# Fitting a nanobody to ribosomal protein bS6

A beta sheet that mixes oily side chains with acids and bases poses an awkward chemical problem. A binder has to cover the hydrophobic parts while leaving each nearby charge either a partner or access to water. The site on small ribosomal subunit protein bS6 was such a surface, and the binder was a nanobody, a single antibody domain with three binding loops, CDR1 to CDR3.

The target sequence: MIFCRTDDLQEHRVVAQRLRDYEIVFILTPEANEGEVEAATQRISSFVTDRGGSFGEHEVWGLRRLAYHIEGFMEGIYVLAHFSLDASDVPDLERSLITSEDVIRHLITRAVAEGA

The starting nanobody: EVQLVESGGGTVQPGGSLRLSCEVSGTTFRPKYRGWDRQAPGKQRELVATIILGVAKEYADSVKGRFAISRDKDKNTVYLEMNNLKPEDTAVYYCDVIVWRSGRGKAVDSWGQGTQVTVSS

The two are predicted to dock like this:
């Protein structure tokens, strides 16, 4: 009974989403300049907002060593960000990051509320 | 301010084991990056192990299968279990964390003072 979506097509498209909070760390090539870092961040932001989510705070951790070589690199530029997205859309985001030429690694996980 | 205290170093024979600890204090936020670096005399500092976002563990090839990074779920304590130690593991080991502090403009990158590990007969 999973394929019985007929022509109620517009009725629940926006309202039926269940947004969840996520954190992402993505790593860019060490040669990325400030504009390239911003562009990569904006691509992720646009992916999220185009699908009804929201993109939150982000922070550039900067150039850091890697535990092992990733695509021949010993270092990468780390960026941490928060976003909200329907869990059903996360696999497509992950796929888009895997095929990216400038994001050499990423990690997405559910955000947990910070303790006080 | 974030404070780090490494401990657990010492002198062991080849094949021995040690457990390093890093106590993180001065923050109520959980670290988003936890790592152990090491620096042997005359060599550059190298990254040995990381935990990113509390879930992804990664290791340098030289220690994979012998070292295990972990954390205490109730405290911001980071551990490095080191097994089957070799003379080339002799180094000062440093803990490194990044805590994201919303509203402060940037992450706090902190390093401890280090703990000496010596592997010799």

All structures and binding effects here were computed, and experiments might show something different. Residues are numbered sequentially along each chain, not by an antibody scheme. At each step, a script applied edits to the baseline, meaning the best design so far.

1. The first step paired F29→L with Y33→T in CDR1. F29 had only grazed the target's E114, while Y33 lay against the target's W61 and R64. With these edits, the binder was expected to bind less tightly, and the starting design remained the baseline. No reliable bound arrangement emerged. Threonine probably could not replace the broad tyrosine ring, though either edit may have contributed.

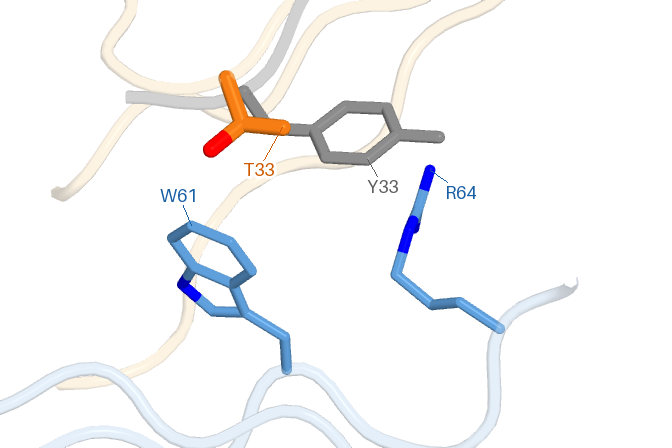
Y33→T is laid onto the earlier pose beside target W61 and R64, with the old side chain gray, the new one orange and the target's residues blue. Each close-up shows one of several predicted models, with close polar atoms joined by dashes; a bond that most other predictions lack is treated as absent in the text.

2. Next came R30→F in CDR1 and A107→P in CDR3. R30 had a backbone hydrogen bond with target E114, and A107 brushed target W61. Against the baseline, the pair was predicted to leave the nanobody a poorer binder, so neither edit was kept. The variant's placement was uncertain, leaving no contacts to explain the loss.

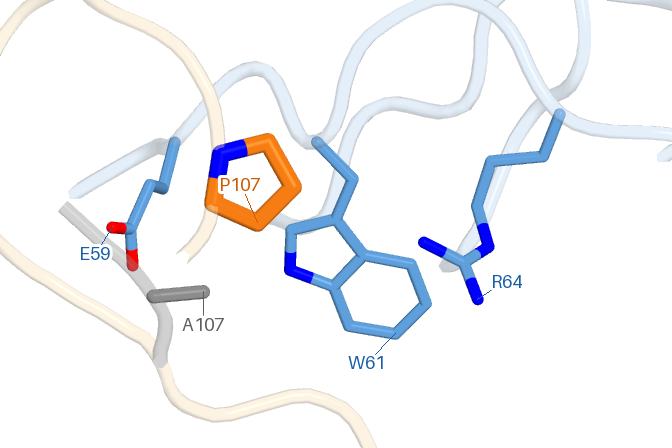
A107→P is overlaid on the earlier pose near target E59, W61 and R64.

3. This step combined L53→M, I98→Q and W100→H. In CDR2, L53 nestled among target E23, I24, V25, L107 and T109. In CDR3, I98 met target W61 and R64, and W100 covered target E59, L80 and H82. The substitutions reduced predicted affinity and were dropped. The complex could not be modelled with confidence. Disturbing three hydrophobic contacts at once may have cost too much packing.

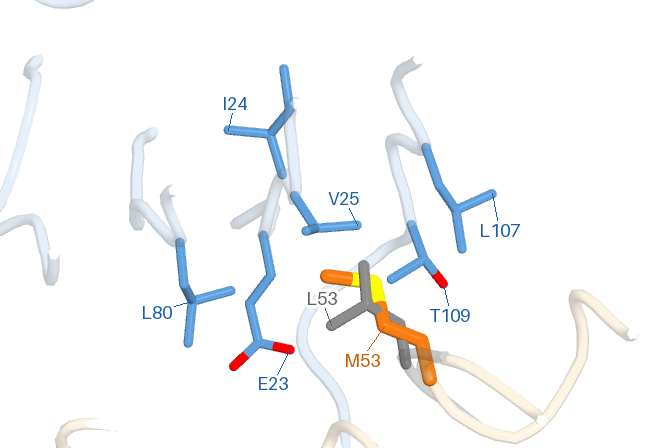
L53→M is shown among target E23, I24, V25, L80, L107 and T109.

4. A56→G removed a CDR2 methyl group from a residue that rested on target L107. With this edit, the modelled binder held the target less firmly, and the baseline stood. There was no dependable structure to inspect, but a lost contact or a looser loop could have been responsible in this setting.

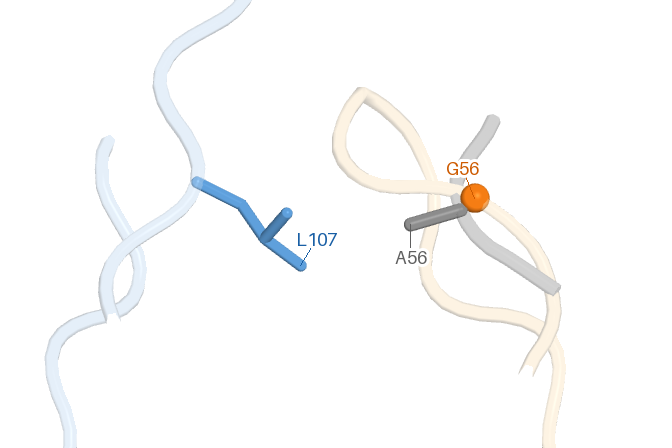
A56→G is placed on the earlier pose next to target L107.

5. A56→G returned alongside G54→D and W100→P. G54, in CDR2, had no stable partner, A56 leaned on target L107, and W100 spanned target E59, L80 and H82. What the trio did, basically, was boost predicted binding by a wide margin, and it became the baseline. Yet D54 found no lasting contact, G56 only skimmed L107, and P100 kept just L80, so the contacts did not explain the gain. Proline may have favored a useful CDR3 shape, but its effect was never isolated. An edit that had been unfavorable alone was now carried forward in company.

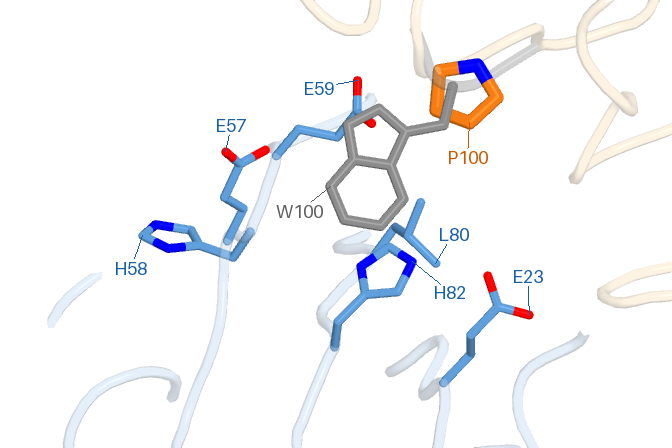
W100→P is shown with target E23, E57, H58, E59, L80 and H82.

6. A107→P was tried alone, at a CDR3 position that now had no consistent contact with the target. It made computed binding little different and was not adopted. The proline settled against target W61, while the binder's K32 lost its salt bridge to target E114. The gain and the loss may have roughly cancelled.

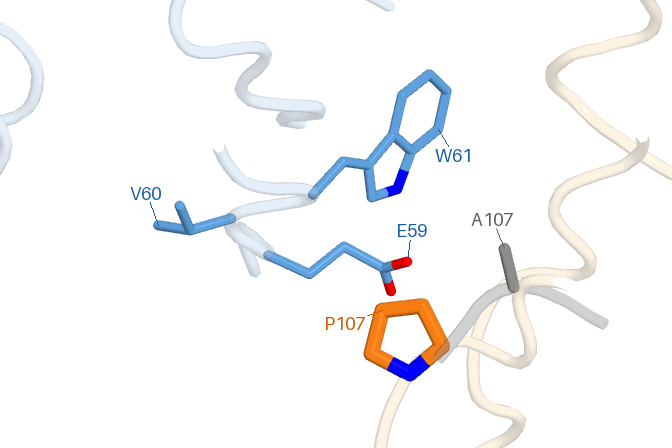
A107→P appears by target E59, V60 and W61, with the old binder laid onto the new pose.

7. A107→E gave the same unengaged alanine position a longer, acidic side chain. With this edit, the binder was expected to bind far less tightly, so alanine stayed. No trustworthy pose was found. Since proline had been tolerated, the trouble plausibly lay in glutamate's charge or length: a carboxylate is costly to strip of water beside a ring such as target W61.

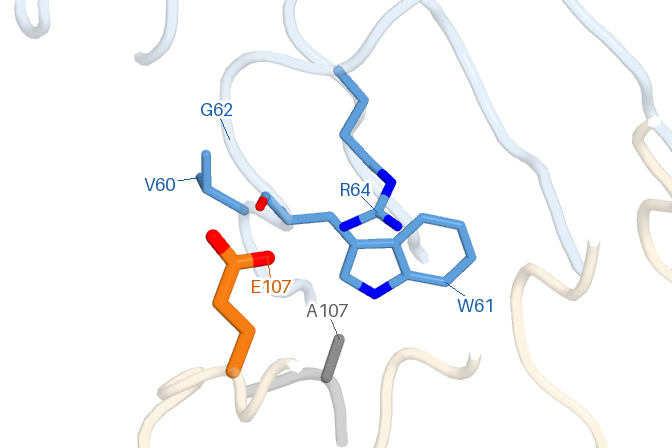
A107→E is overlaid on the earlier pose near target V60, W61, G62 and R64.

8. D96→N turned an acid into an amide at the base of CDR3, where D96 formed a salt bridge with target R64. Against the baseline, the edit was predicted to make a better binder, and it was carried forward. N96 still reached R64, now through a hydrogen bond. The binder's D109 also paired with that arginine, so a second acid may have cost more to desolvate than it returned in attraction.

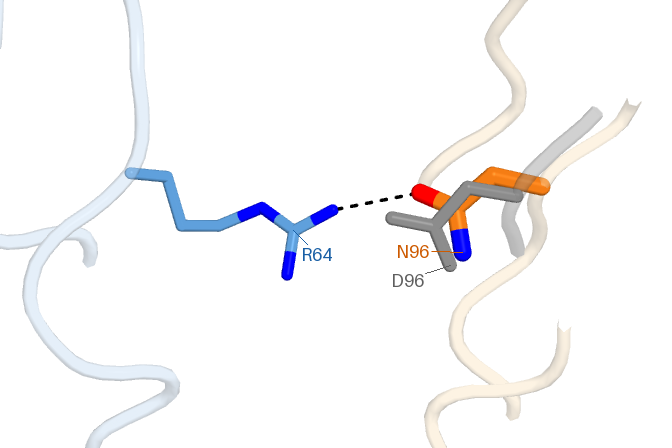
D96→N is shown beside target R64.

9. R30→S shortened a CDR1 residue that by now lay against target V112. The substitution was roughly neutral for predicted affinity, and the baseline was unchanged. S30 made only glancing contact with target E114. Binder I52 picked up target Y78 as binder Y33 let go of it, and binder R101 lost its salt bridge to target E57. The long arginine at position 30 apparently contributed little on balance.

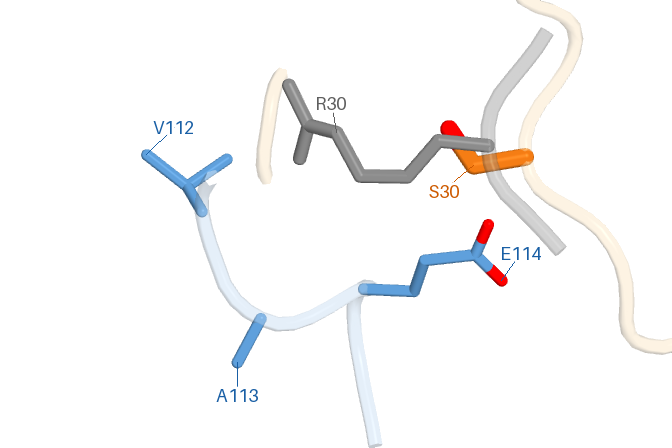
R30→S is shown with target V112, A113 and E114.

10. F29→Y, Y33→E and Y59→W came together. F29 had no regular partner, Y33 sat against target W61, R64 and Y78, and Y59 in CDR2 lightly touched target A67 and Y68. With these edits, the modelled binder held the target far less firmly, and all were discarded. Its position on the target was unresolved. Putting a charge where the Y33 ring had been was a likely cause, though not separable from the other edits.

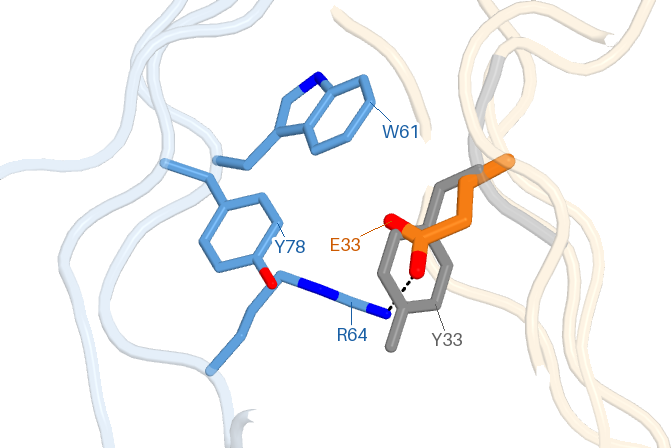
Y33→E is shown with target W61, R64 and Y78.

11. F29→Y was then paired with K32→I. F29 was still unengaged, whereas K32 lay along target E23, W61 and L80 and formed salt bridges with target E23 and E114. What the pair did, basically, was cut predicted binding sharply, and it was rejected. Y29 gained no steady contact, and I32 kept W61 and L80 but lost both bridges. Binder R30 took up E23 and binder E58 met target Y68, while binder Y33 lost target Y78 and binder R101 lost bonds to target E57 and E59. The missing lysine charge was the likeliest explanation, although K32→I was not tested alone.

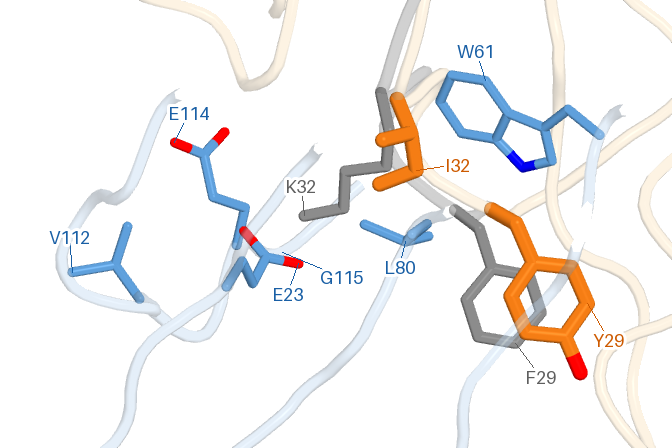
K32→I and F29→Y are shown with target E23, W61, L80, V112, E114 and G115.

12. R101→E reversed a charge in CDR3. R101 had salt bridges to target E57 and E59, and also met E59 through packing and a backbone hydrogen bond. The edit made computed binding weaker, so arginine was retained. E101 had no lasting hold on the target, presumably because the two glutamates repelled it. Contact with target Y78 again passed from binder Y33 to I52.

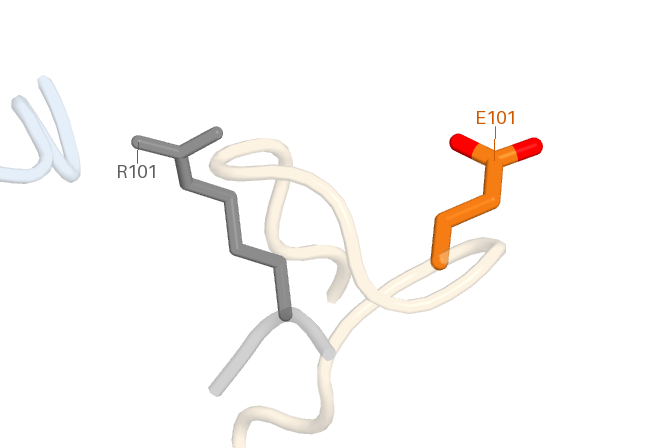
R101→E is shown with the old binder laid onto the new pose and no target residue near enough to draw.

13. Y33→I, on its own, replaced the ring that lay against target W61, R64 and Y78 with a branched hydrocarbon. With this edit, the binder was expected to bind much less tightly, and tyrosine stayed. I33 still touched W61 and Y78 but no longer R64. Binder A107 gained contact with W61, but binder K32 lost its packing with target L80, R45 its backbone hydrogen bond with target R65, and R101 its bridge to target E57. Hydrophobicity alone seemed insufficient, perhaps because a flat aromatic face suits both arginine and neighboring rings.

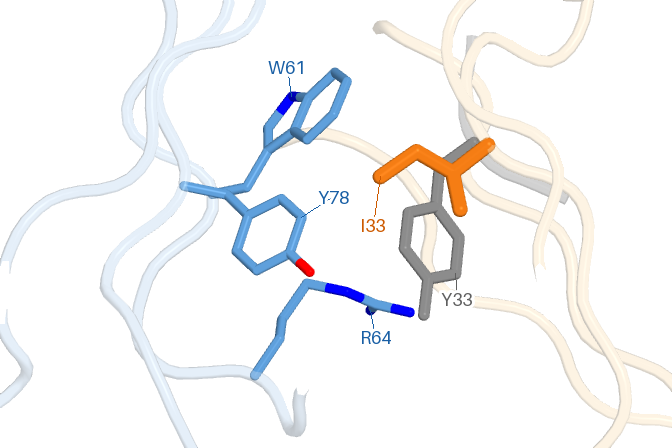
Y33→I is shown among target W61, R64 and Y78.

14. This step joined T50→S, L53→F and P100→Y. T50 in CDR2 grazed target A67, L53 filled its niche among target E23, I24, V25, L107 and T109, and P100 brushed target E59 and L80. The substitutions greatly reduced predicted affinity and were set aside. No convincing complex emerged. Phenylalanine may have crowded the niche, or losing proline may have reshaped CDR3.

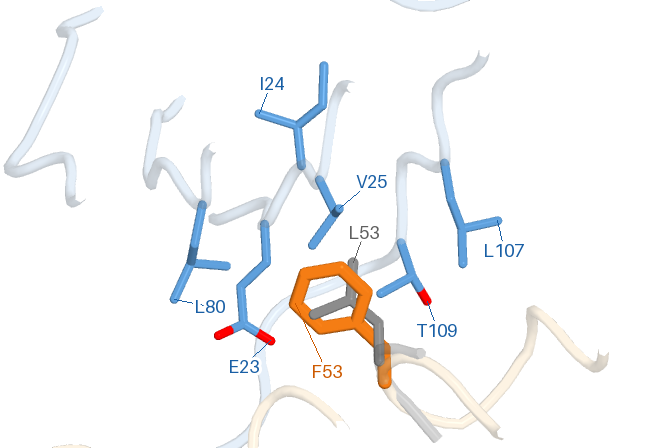
L53→F is laid onto the earlier pose among target E23, I24, V25, L80, L107 and T109.

15. F29→I was combined with A107→P. F29 had no stable contact, and A107 now just reached target E59 and W61. With these edits, the modelled binder held the target more firmly, and both entered the baseline. P107 pressed against E59 and W61, I29 remained unengaged, and binder R45 lost its backbone hydrogen bond with target R65. The proline's packing may have helped, but that edit had been about neutral in step 6, so F29→I or the intervening D96→N could also have mattered.

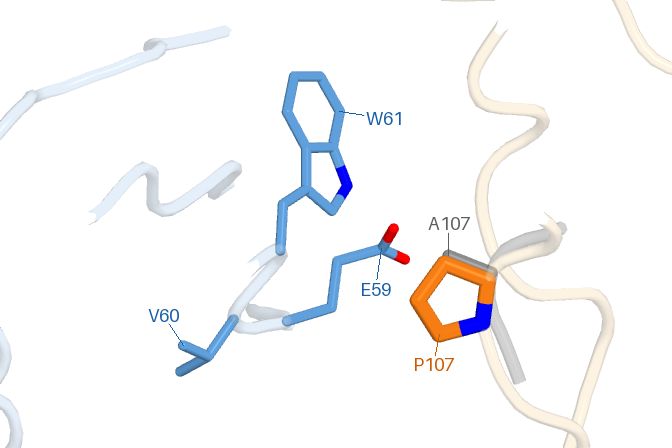
A107→P is shown beside target E59, V60 and W61.

16. Y33→G was paired with R104→L. Y33 still rested on target W61, R64 and Y78, while R104 in CDR3 had no consistent partner. The edits made computed binding far weaker and were not kept. The binder could not be placed reliably. Removing the ring was the probable cause, in line with step 13, though R104→L may have added to the loss.

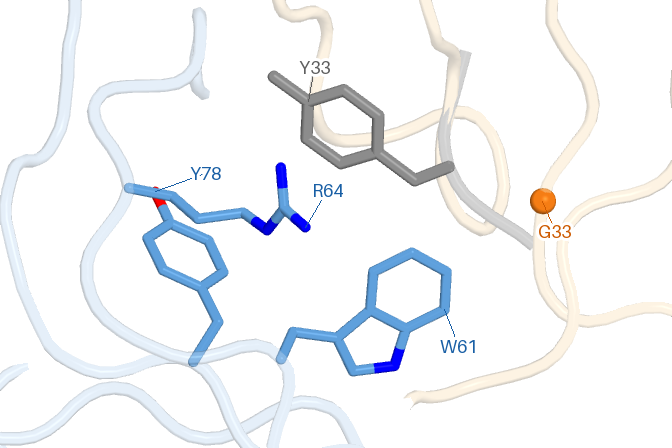
Y33→G is shown with target W61, R64 and Y78.

The best design was the one from step 15, which was predicted to bind far better than the start. It carried F29→I, G54→D, A56→G, D96→N, W100→P and A107→P.

Its sequence: EVQLVESGGGTVQPGGSLRLSCEVSGTTIRPKYRGWDRQAPGKQRELVATIILDVGKEYADSVKGRFAISRDKDKNTVYLEMNNLKPEDTAVYYCNVIVPRSGRGKPVDSWGQGTQVTVSS

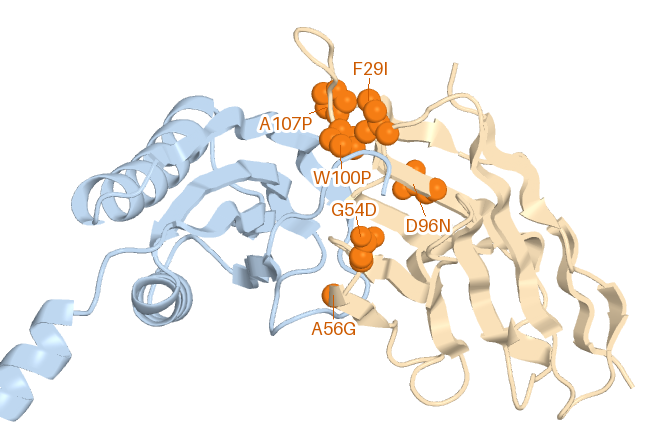
The whole final complex is shown with the target pale blue, the binder pale orange and the side chains that differ from the start as orange spheres.

For this target, the predictions favored hydrophobic packing bordered by well-matched polar groups. The clearest preferences in the binder were tyrosine at 33 against target W61, R64 and Y78, arginine at 101 facing target E57 and E59, and a neutral amide at 96 beside target R64. Combined edits gave more tentative support to lysine at 32 near target E23, leucine at 53 by target V25 and L107, isoleucine at 98 on target W61, and prolines at 100 and 107.

Several unedited binder residues completed the modelled interface. L47 and I52 supplied hydrophobic packing, while D37, E58 and D109 paired with target R65, R105 and R64, respectively. The predictions argued against giving up the ring at binder position 33 or placing glutamate at 101 or 107 and, less certainly, against removing the charge at 32 or replacing the leucine at 53.